Q: The target is the chromosomal replication initiator DnaA C-terminal domain-containing protein from Aquimarina.

Target sequence: MEKIAGKEYSDLQQSIDKLIGKFGMQKAINIIRQLSGTIKVRKNKTQRLKLITVFVISEAFKIFEVEHKEVNGKITKEYKEARMASYHLINQYTRLSYNEIGKYFDQGKFGAYYHIKNCKEILSIPQFNKPFVGRYETLEENLIQFIAQIN

Starting nanobody, numbered sequentially: QVQLVESGGGLVQAGGSLRLSCAASGRTSDIYEIGWFRQAPGKEREIVGAILWRSGNTYYADSVRGRVTISRDYAQNTVYLQMNSLKPEDTAVYYCAADTDSGYGSPDDGLEFDYWGQGTQVTVSS

The two are predicted to dock like this:
């Protein structure tokens, strides 16, 4: 259960309760889903999605301290983790297809699927890889702030 | 339209090697990625690996990494799956599939590929 400041959470819950009371539970859910699905950049949608995507990748490379993609012909751990976190966050915060996301990493649909699946697995057992989870959460916080600024 | 035909399957002893082929025909210029999948009896279909059609960049599932190699002959519109050190667990029907870069799917269109071959049986005896 997520904790929020008491007054703001109470105001939100009251608003949801009013929707439920007026329209019933199922219609209220449908209304919320429609609003959530339409909260998007109204102009330059493609540019906005590209801006978000480039921000995630650039910020991930900073947070995961990626100095090199390869050392001795092998992809570095830092690059692998930054890429995996980027795939997952871009997938969550945009509606780009797996192919579109994969193009940023010279990969296709399978690459995107695999990295997103692996990221979800690590996040489901955070105690196993606390350093990754910590960096991922920092990246996500910075992304949320960035999205708010470009609205 | 893209048509895919797998070949090269058969019976092989454990420890052996086998090379599968996936011949593509039709509008092959539309192909973005070719993937190899397999499905053992009673199991879900699983990814083996994939290759980007034009760049040749490859990707492999962890379960087969180090034992398989995907390559292409762009001039013949053919993709190969070289499998080495075969185990009885590799017994399955193997499929190739092609994806065209539509870019119009949702985040939930996942592993859906546009075109599939009919499959070729690989049986690894102990």
């Amino acid at each position: 259960m997520e904790k929020i400041a008491g007054k703001e959470y109470s105001d939100l819950q009251q608003s949801i309760d009013k929707l439920i009371g007026k329209f019933g539970m199922q219609k209220a859910i449908n209304i919320i889903r429609q609003l959530s699905g339409t909260i998007k950049v109204r102009k330059n949608k493609t540019q906005r999605l590209k801006l978000i995507t480039v921000f995630v990748i650039s910020e991930a490379f900073k947070i995961f301290e990626v100095e090199h993609k390869e050392v001795n012909g092998k992809i570095t751990k830092e690059y692998k983790e930054a890429r995996m976190a980027s795939y997952h966050l871009i997938n969550q915060y945009t509606r780009l297809s797996y192919n579109e996301i994969g193009k940023y990493f010279d990969q296709g649909k399978f690459g995107a699927y695999y990295h997103i699946k692996n990221c979800k697995e690590i996040l489901s057992i955070p105690q196993f890889n606390k350093p990754f989870v910590g960096r991922y959460e920092t990246l996500e916080e910075n992304l949320i702030q960035f999205i708010a600024q470009i609205n | 339209q893209v048509q895919l035909v797998e070949s090269g399957g058969g019976l092989v002893q454990a420890g052996g090697s086998l090379r599968l082929s996936c011949a593509a025909s039709g509008r092959t210029s539309d192909i973005y990625e070719i993937g190899w999948f397999r499905q053992a009896p009673g199991k879900e279909r699983e990814i083996v690996g994939a290759i980007l059609w034009r760049s040749g960049n490859t990707y492999y599932a962890d379960s087969v990494r180090g034992r398989v190699t995907i390559s292409r002959d762009y001039a013949q519109n053919t993709v190969y799956l070289q499998m080495n050190s075969l185990k009885p667990e590799d017994t399955a029907v193997y499929y190739c599939a092609a994806d065209t870069d539509s870019g119009y799917g949702s985040p939930d269109d996942g592993l859906e590929f546009d075109y599939w071959g009919q499959g070729t049986q690989v049986t690894v005896s102990s």

A: All structures and binding outcomes here are computed predictions, not measurements.

Q: Which binds more strongly, D99R or the starting reference?

A: The reference is predicted to, by far. Asp99 in the binder's CDR3 makes a salt bridge with target Lys109 and a hydrogen bond to target Asn99. Arginine yields no reliable binding pose, probably because it confronts that lysine with another positive charge.

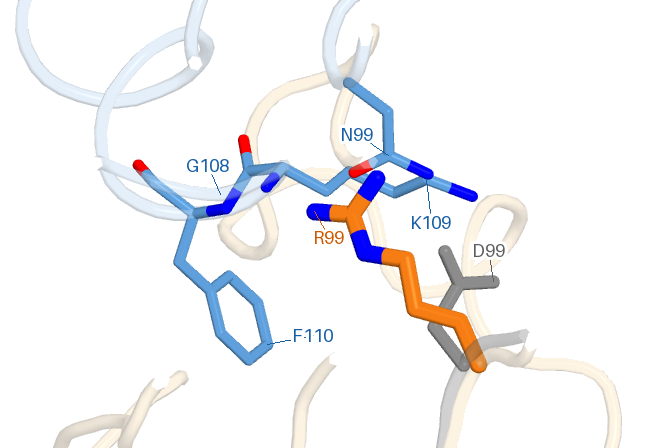
D99R overlaid on the earlier pose near target Asn99 and Lys109, with the old side chain gray, the new orange and target residues blue. Dashes in these pictures mark polar contacts in a single prediction; only those that persist from model to model count as bonds in the text.

Q: Does G105I enhance binding?

A: No, predicted binding is essentially unaltered. CDR3's Gly105 grazes target Ser97, whereas isoleucine rests against target Arg95 and Leu96. Binder Pro107 loses its own contact with that arginine, perhaps offsetting the gain.

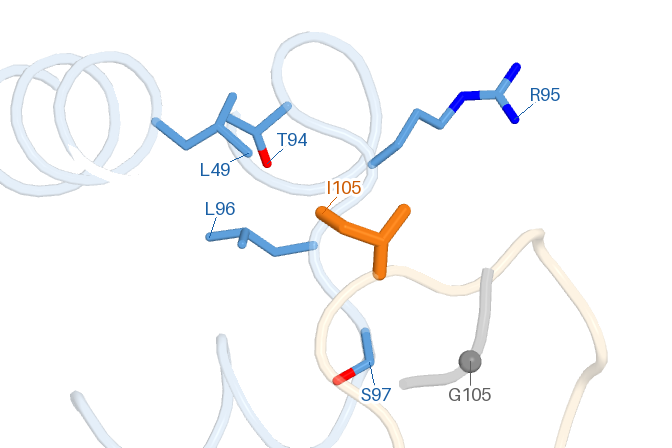
G105I near target Arg95, Leu96 and Ser97, with the old binder overlaid on the new pose.

Q: What is the expected outcome of G35S?

A: Binding is likely impaired. CDR1's Gly35 lies just within reach of target Phe110. Serine makes no lasting contact, and binder Phe37 and Phe113 both lose that ring, suggesting that even a small side chain disturbs its fit.

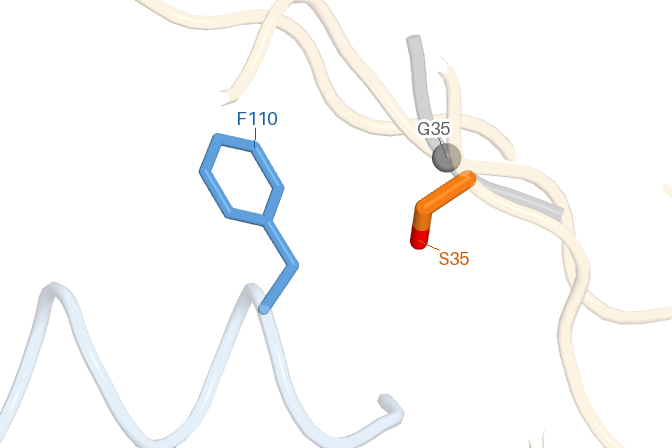
G35S beside target Phe110.

Q: How does E33P rank against the reference?

A: The reference is predicted to bind far more strongly. CDR1's Glu33 lies against target Gly108 and hydrogen-bonds to the backbone of target Lys109. Proline cannot make that bond and may distort the local backbone, which could explain why no convincing complex emerges.

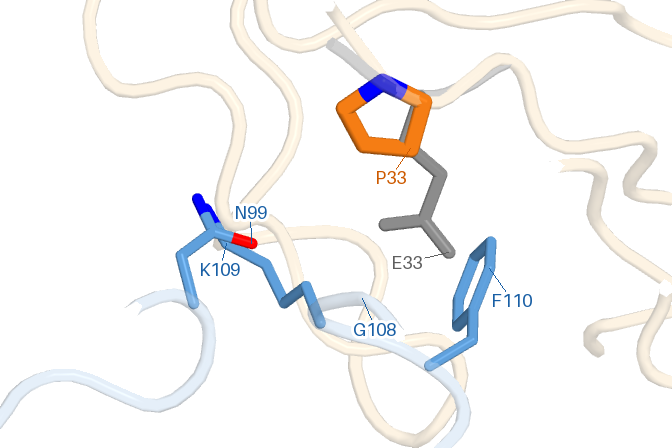
E33P overlaid on the earlier pose near target Gly108 and Lys109.

Q: Does G35N enhance binding?

A: No, it reduces predicted binding and leaves the pose uncertain. Like serine, asparagine adds bulk where the binder's glycine probably leaves room for target Phe110.

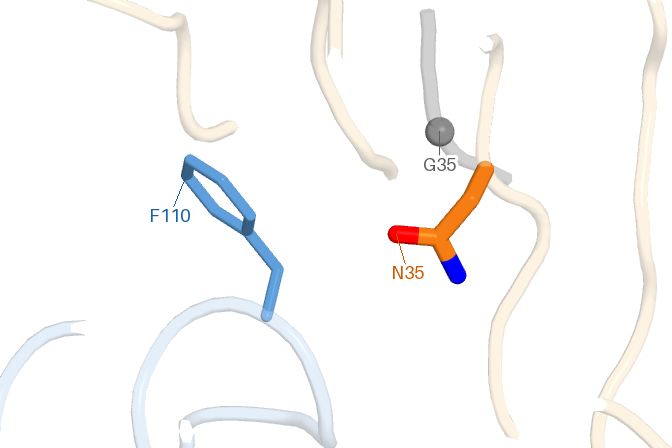
G35N beside target Phe110.

Q: What is expected from L111K?

A: Binding is likely much impaired, with no dependable pose. CDR3's Leu111 nestles against target Phe110 and Tyr113, and a charged lysine presumably suits this aromatic patch poorly.

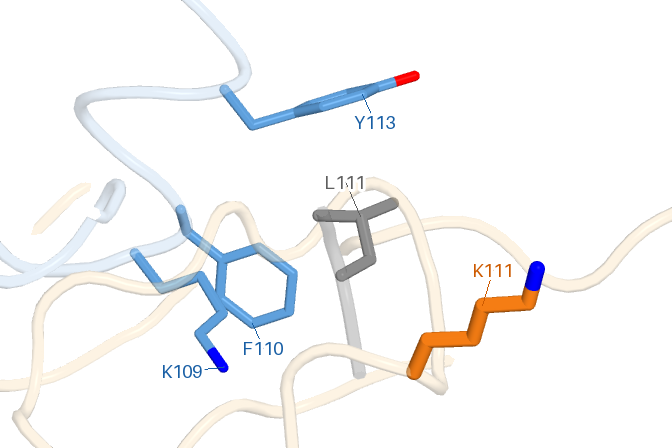
L111K overlaid on the earlier pose near target Phe110 and Tyr113.

Q: Which binds more strongly, G110L or the reference?

A: The reference, as modelled. CDR3's Gly110 only brushes target Tyr98 and Lys109, while leucine reaches target Lys109, Phe110 and Tyr113. However, binder Leu111 loses target Tyr113, and binder Asn57 loses its packing against target Asp106. The added bulk may displace useful contacts.

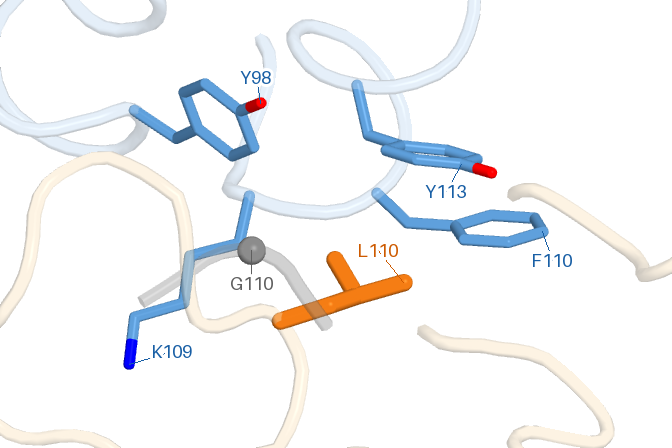
G110L among target Tyr98, Lys109, Phe110 and Tyr113.

Q: Does N57S enhance binding?

A: No, computed binding is about the same. CDR2's Asn57 leans on target Asp106, hydrogen-bonding to its side chain and backbone. Serine keeps the side-chain bond, which may suffice, and binder Gly103 gains a backbone hydrogen bond to target Ser97. The starting design remains the reference.

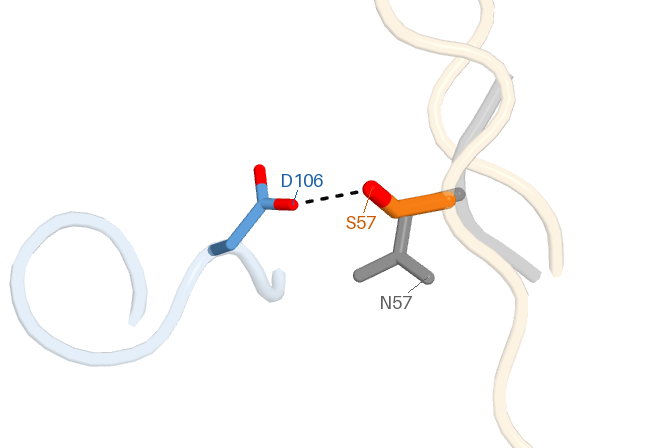
N57S beside target Asp106.

Q: What is the expected outcome of L52G?

A: Predicted binding is severely impaired. CDR2's Leu52 rests against target Asp106 and Gln107. Glycine has no side chain to cover either, which may be why the variant finds no well-defined pose.

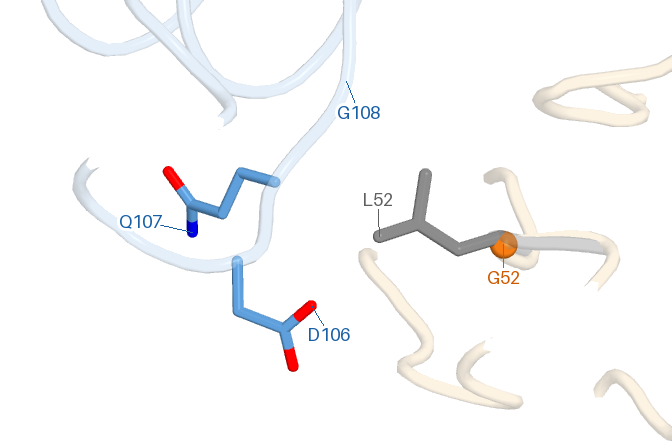
L52G overlaid on the earlier pose near target Asp106, Gln107 and Gly108.

Q: How does A50D rank against the reference?

A: The variant appears stronger in the prediction and becomes the reference. Both alanine and aspartate at this CDR2 position touch target Phe110. Binder Tyr59 gains contact with that ring as binder Phe37 and Phe113 lose it, and binder Glu33 settles against target Lys109. These mixed changes give no clear explanation, though negative charge may suit the nearby lysine.

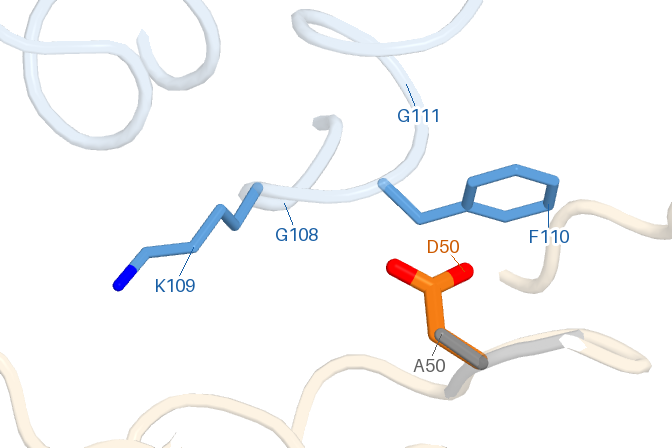
A50D near target Lys109 and Phe110.

Q: Does L52V enhance binding?

A: Yes, it enhances predicted binding, so the swap is kept alongside A50D. Binder Leu52 touches target Asp106 and Gln107, valine only the latter. Binder Asp50 gains a hydrogen bond to the backbone of target Phe110 as binder Glu33 loses one, and binder Tyr59 meets target Gly111. The shorter side chain may let its neighbors seat better while keeping a contact that glycine cannot supply.

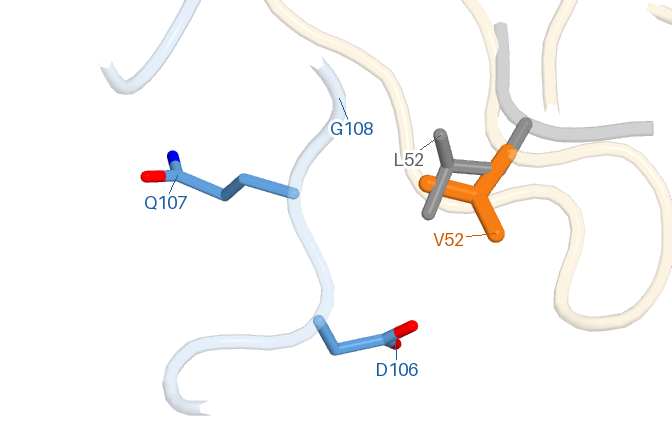
L52V near target Asp106, Gln107 and Gly108.

Q: What is expected from E33K?

A: Predicted binding falls sharply, leaving no trustworthy pose. Binder Glu33 sits against target Gly108 and Lys109, accepting a hydrogen bond from the latter's backbone. Lysine, like proline, cannot accept that bond through its side chain, and its charge probably adds repulsion.

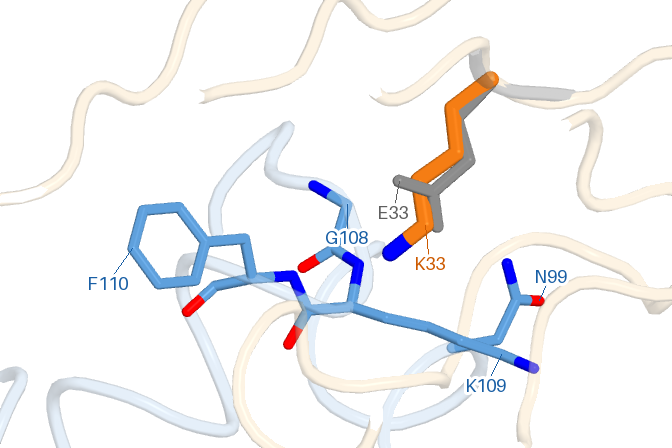
E33K overlaid on the earlier pose near target Gly108 and Lys109.

Q: Which binds more strongly, Y59V or the reference?

A: The variant is predicted to, and the swap joins the reference. CDR2's Tyr59 contacts target Phe110, Gly111, Tyr114 and His115. Valine keeps the first three and trades the histidine for target Gln107, while binder Arg65 gains a hydrogen bond to target Tyr114. A compact hydrophobic group seems to fit better here.

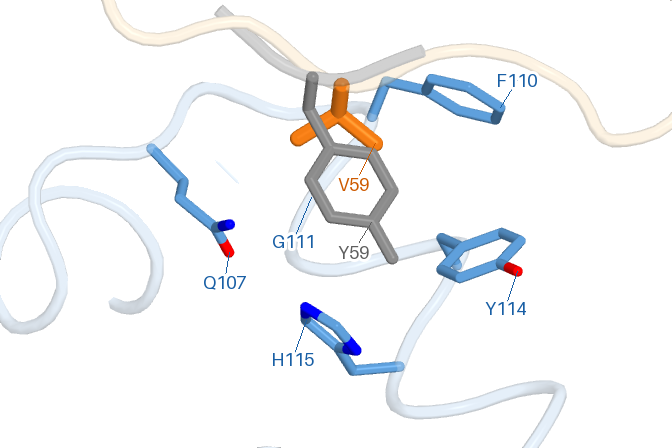
Y59V among target Gln107, Phe110, Tyr114 and His115.

Q: Does V59S enhance binding?

A: No, it reduces predicted binding, so valine stays. Serine retains target Phe110 but gives up target Gln107, Gly111 and Tyr114, and binder Ala61 loses the phenylalanine. Smallness alone seems insufficient without valine's nonpolar surface.

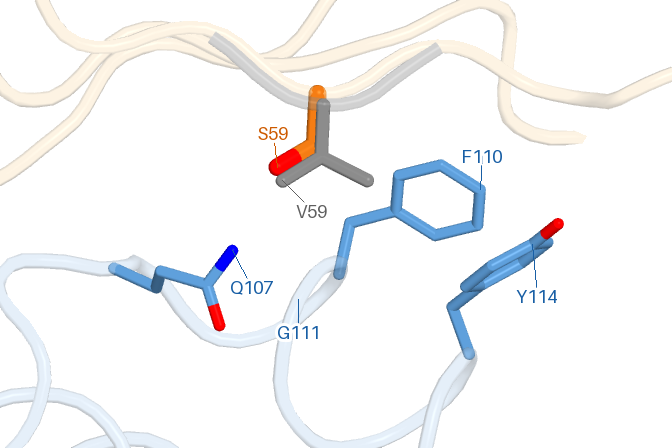
V59S among target Gln107, Phe110, Gly111 and Tyr114.

Q: What is the expected outcome of D50R?

A: Computed binding is greatly impaired, and no credible complex emerges. Binder Asp50 touches target Phe110 and hydrogen-bonds to its backbone. Arginine cannot accept that bond, and is probably too bulky and too positive near target Lys109.

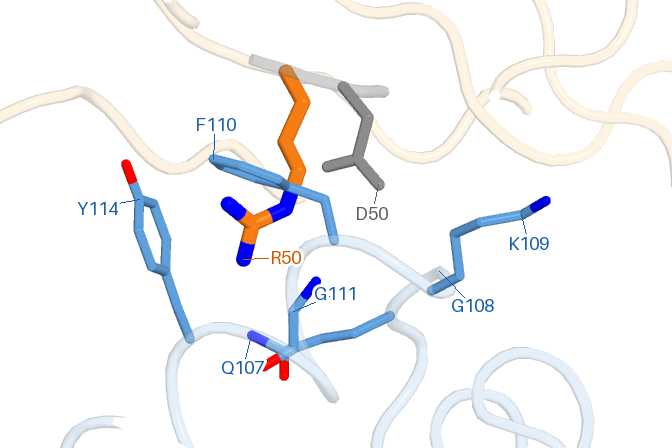
D50R near target Lys109, Phe110 and Gly111.

Q: Which binds more strongly, P107T or the reference?

A: Neither; they look equivalent in the prediction. CDR3's Pro107 rests on target Arg95, while threonine only skims it and target Ser97. Binder Tyr104 picks up target Thr46 and the backbone of target Lys50, but binder Asp101 approaches the like-charged target Glu100. These changes may cancel out.

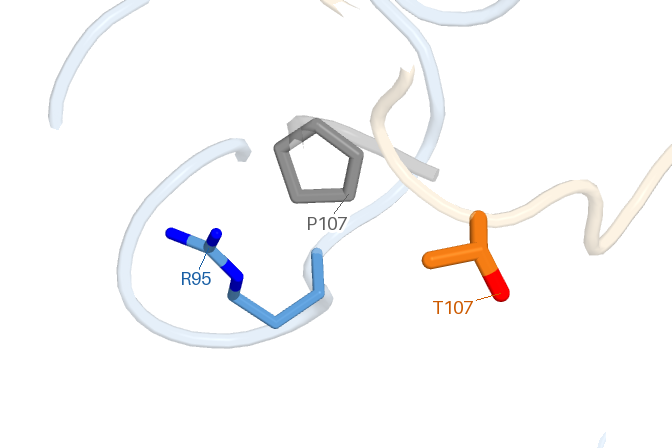
P107T near target Arg95, with the old binder overlaid on the new pose.

Q: Does G105Q enhance binding?

A: No, predicted binding is essentially unaltered. Glutamine trades glycine's slight contact with target Ser97 for a hydrogen bond to target Lys109. As with isoleucine, added contact here brings no evident benefit.

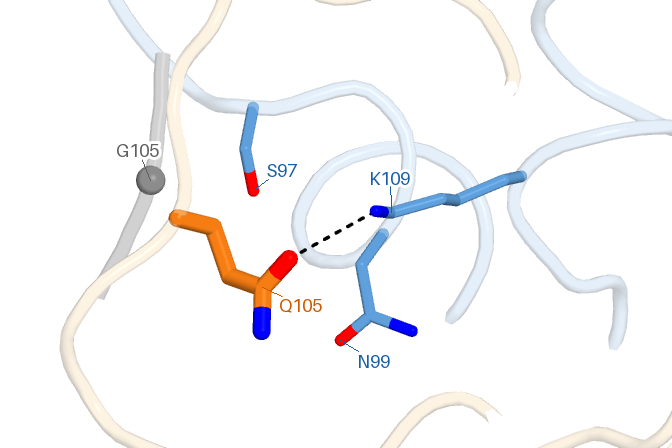
G105Q near target Ser97, Asn99 and Lys109.

Q: What is expected from P107S?

A: Predicted binding is comparable, and the reference stands. Serine loses proline's contact with target Arg95 and finds no stable replacement. Together with threonine, this suggests the contact is dispensable.

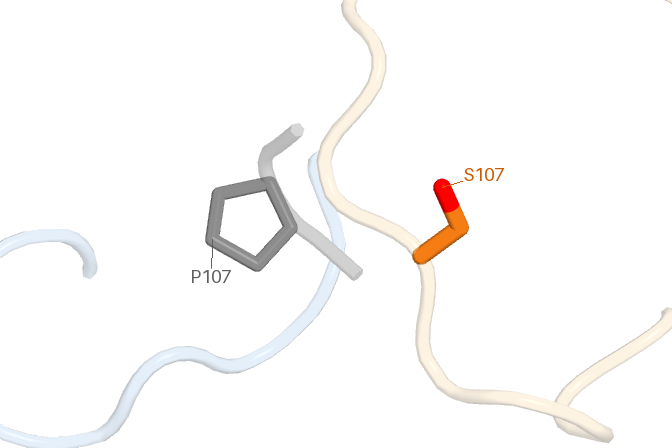
P107S with the old binder overlaid on the new pose and no target residue close enough to draw.

Q: Which design is best overall?

A: The one carrying A50D, L52V and Y59V, predicted to bind far better than the start: QVQLVESGGGLVQAGGSLRLSCAASGRTSDIYEIGWFRQAPGKEREIVGDIVWRSGNTVYADSVRGRVTISRDYAQNTVYLQMNSLKPEDTAVYYCAADTDSGYGSPDDGLEFDYWGQGTQVTVSS

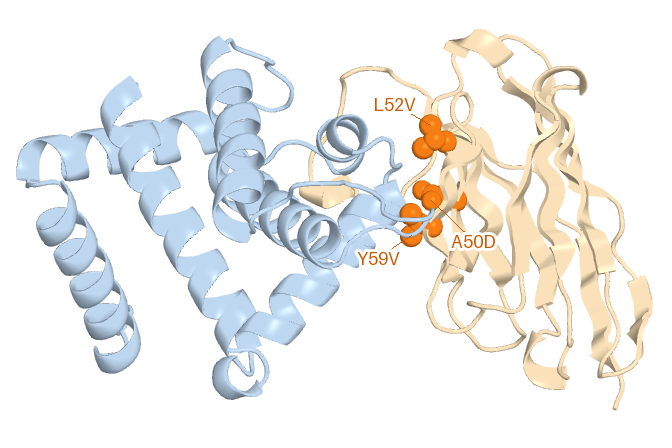
The final complex, with the target pale blue, the binder pale orange and the swapped side chains as orange spheres.

Q: What does this target want from a binder?

A: The predictions favor a close fit around the target stretch from Asp106 to Tyr114, especially Lys109 and Phe110. On the binder, that means acidic side chains at 33 and 50 to accept backbone hydrogen bonds, and at 99 to pair with the lysine. They also favor compact valines at 52 and 59, leucine at 111 against the aromatic patch, and glycines at 35 and 110. Binder positions 57, 105 and 107 tolerate the swaps tried, without gain.

The predictions disfavor positive charge at binder positions 33, 50, 99 and 111, proline at 33, added bulk at 35 or 110, and trimming to glycine at 52 or serine at 59.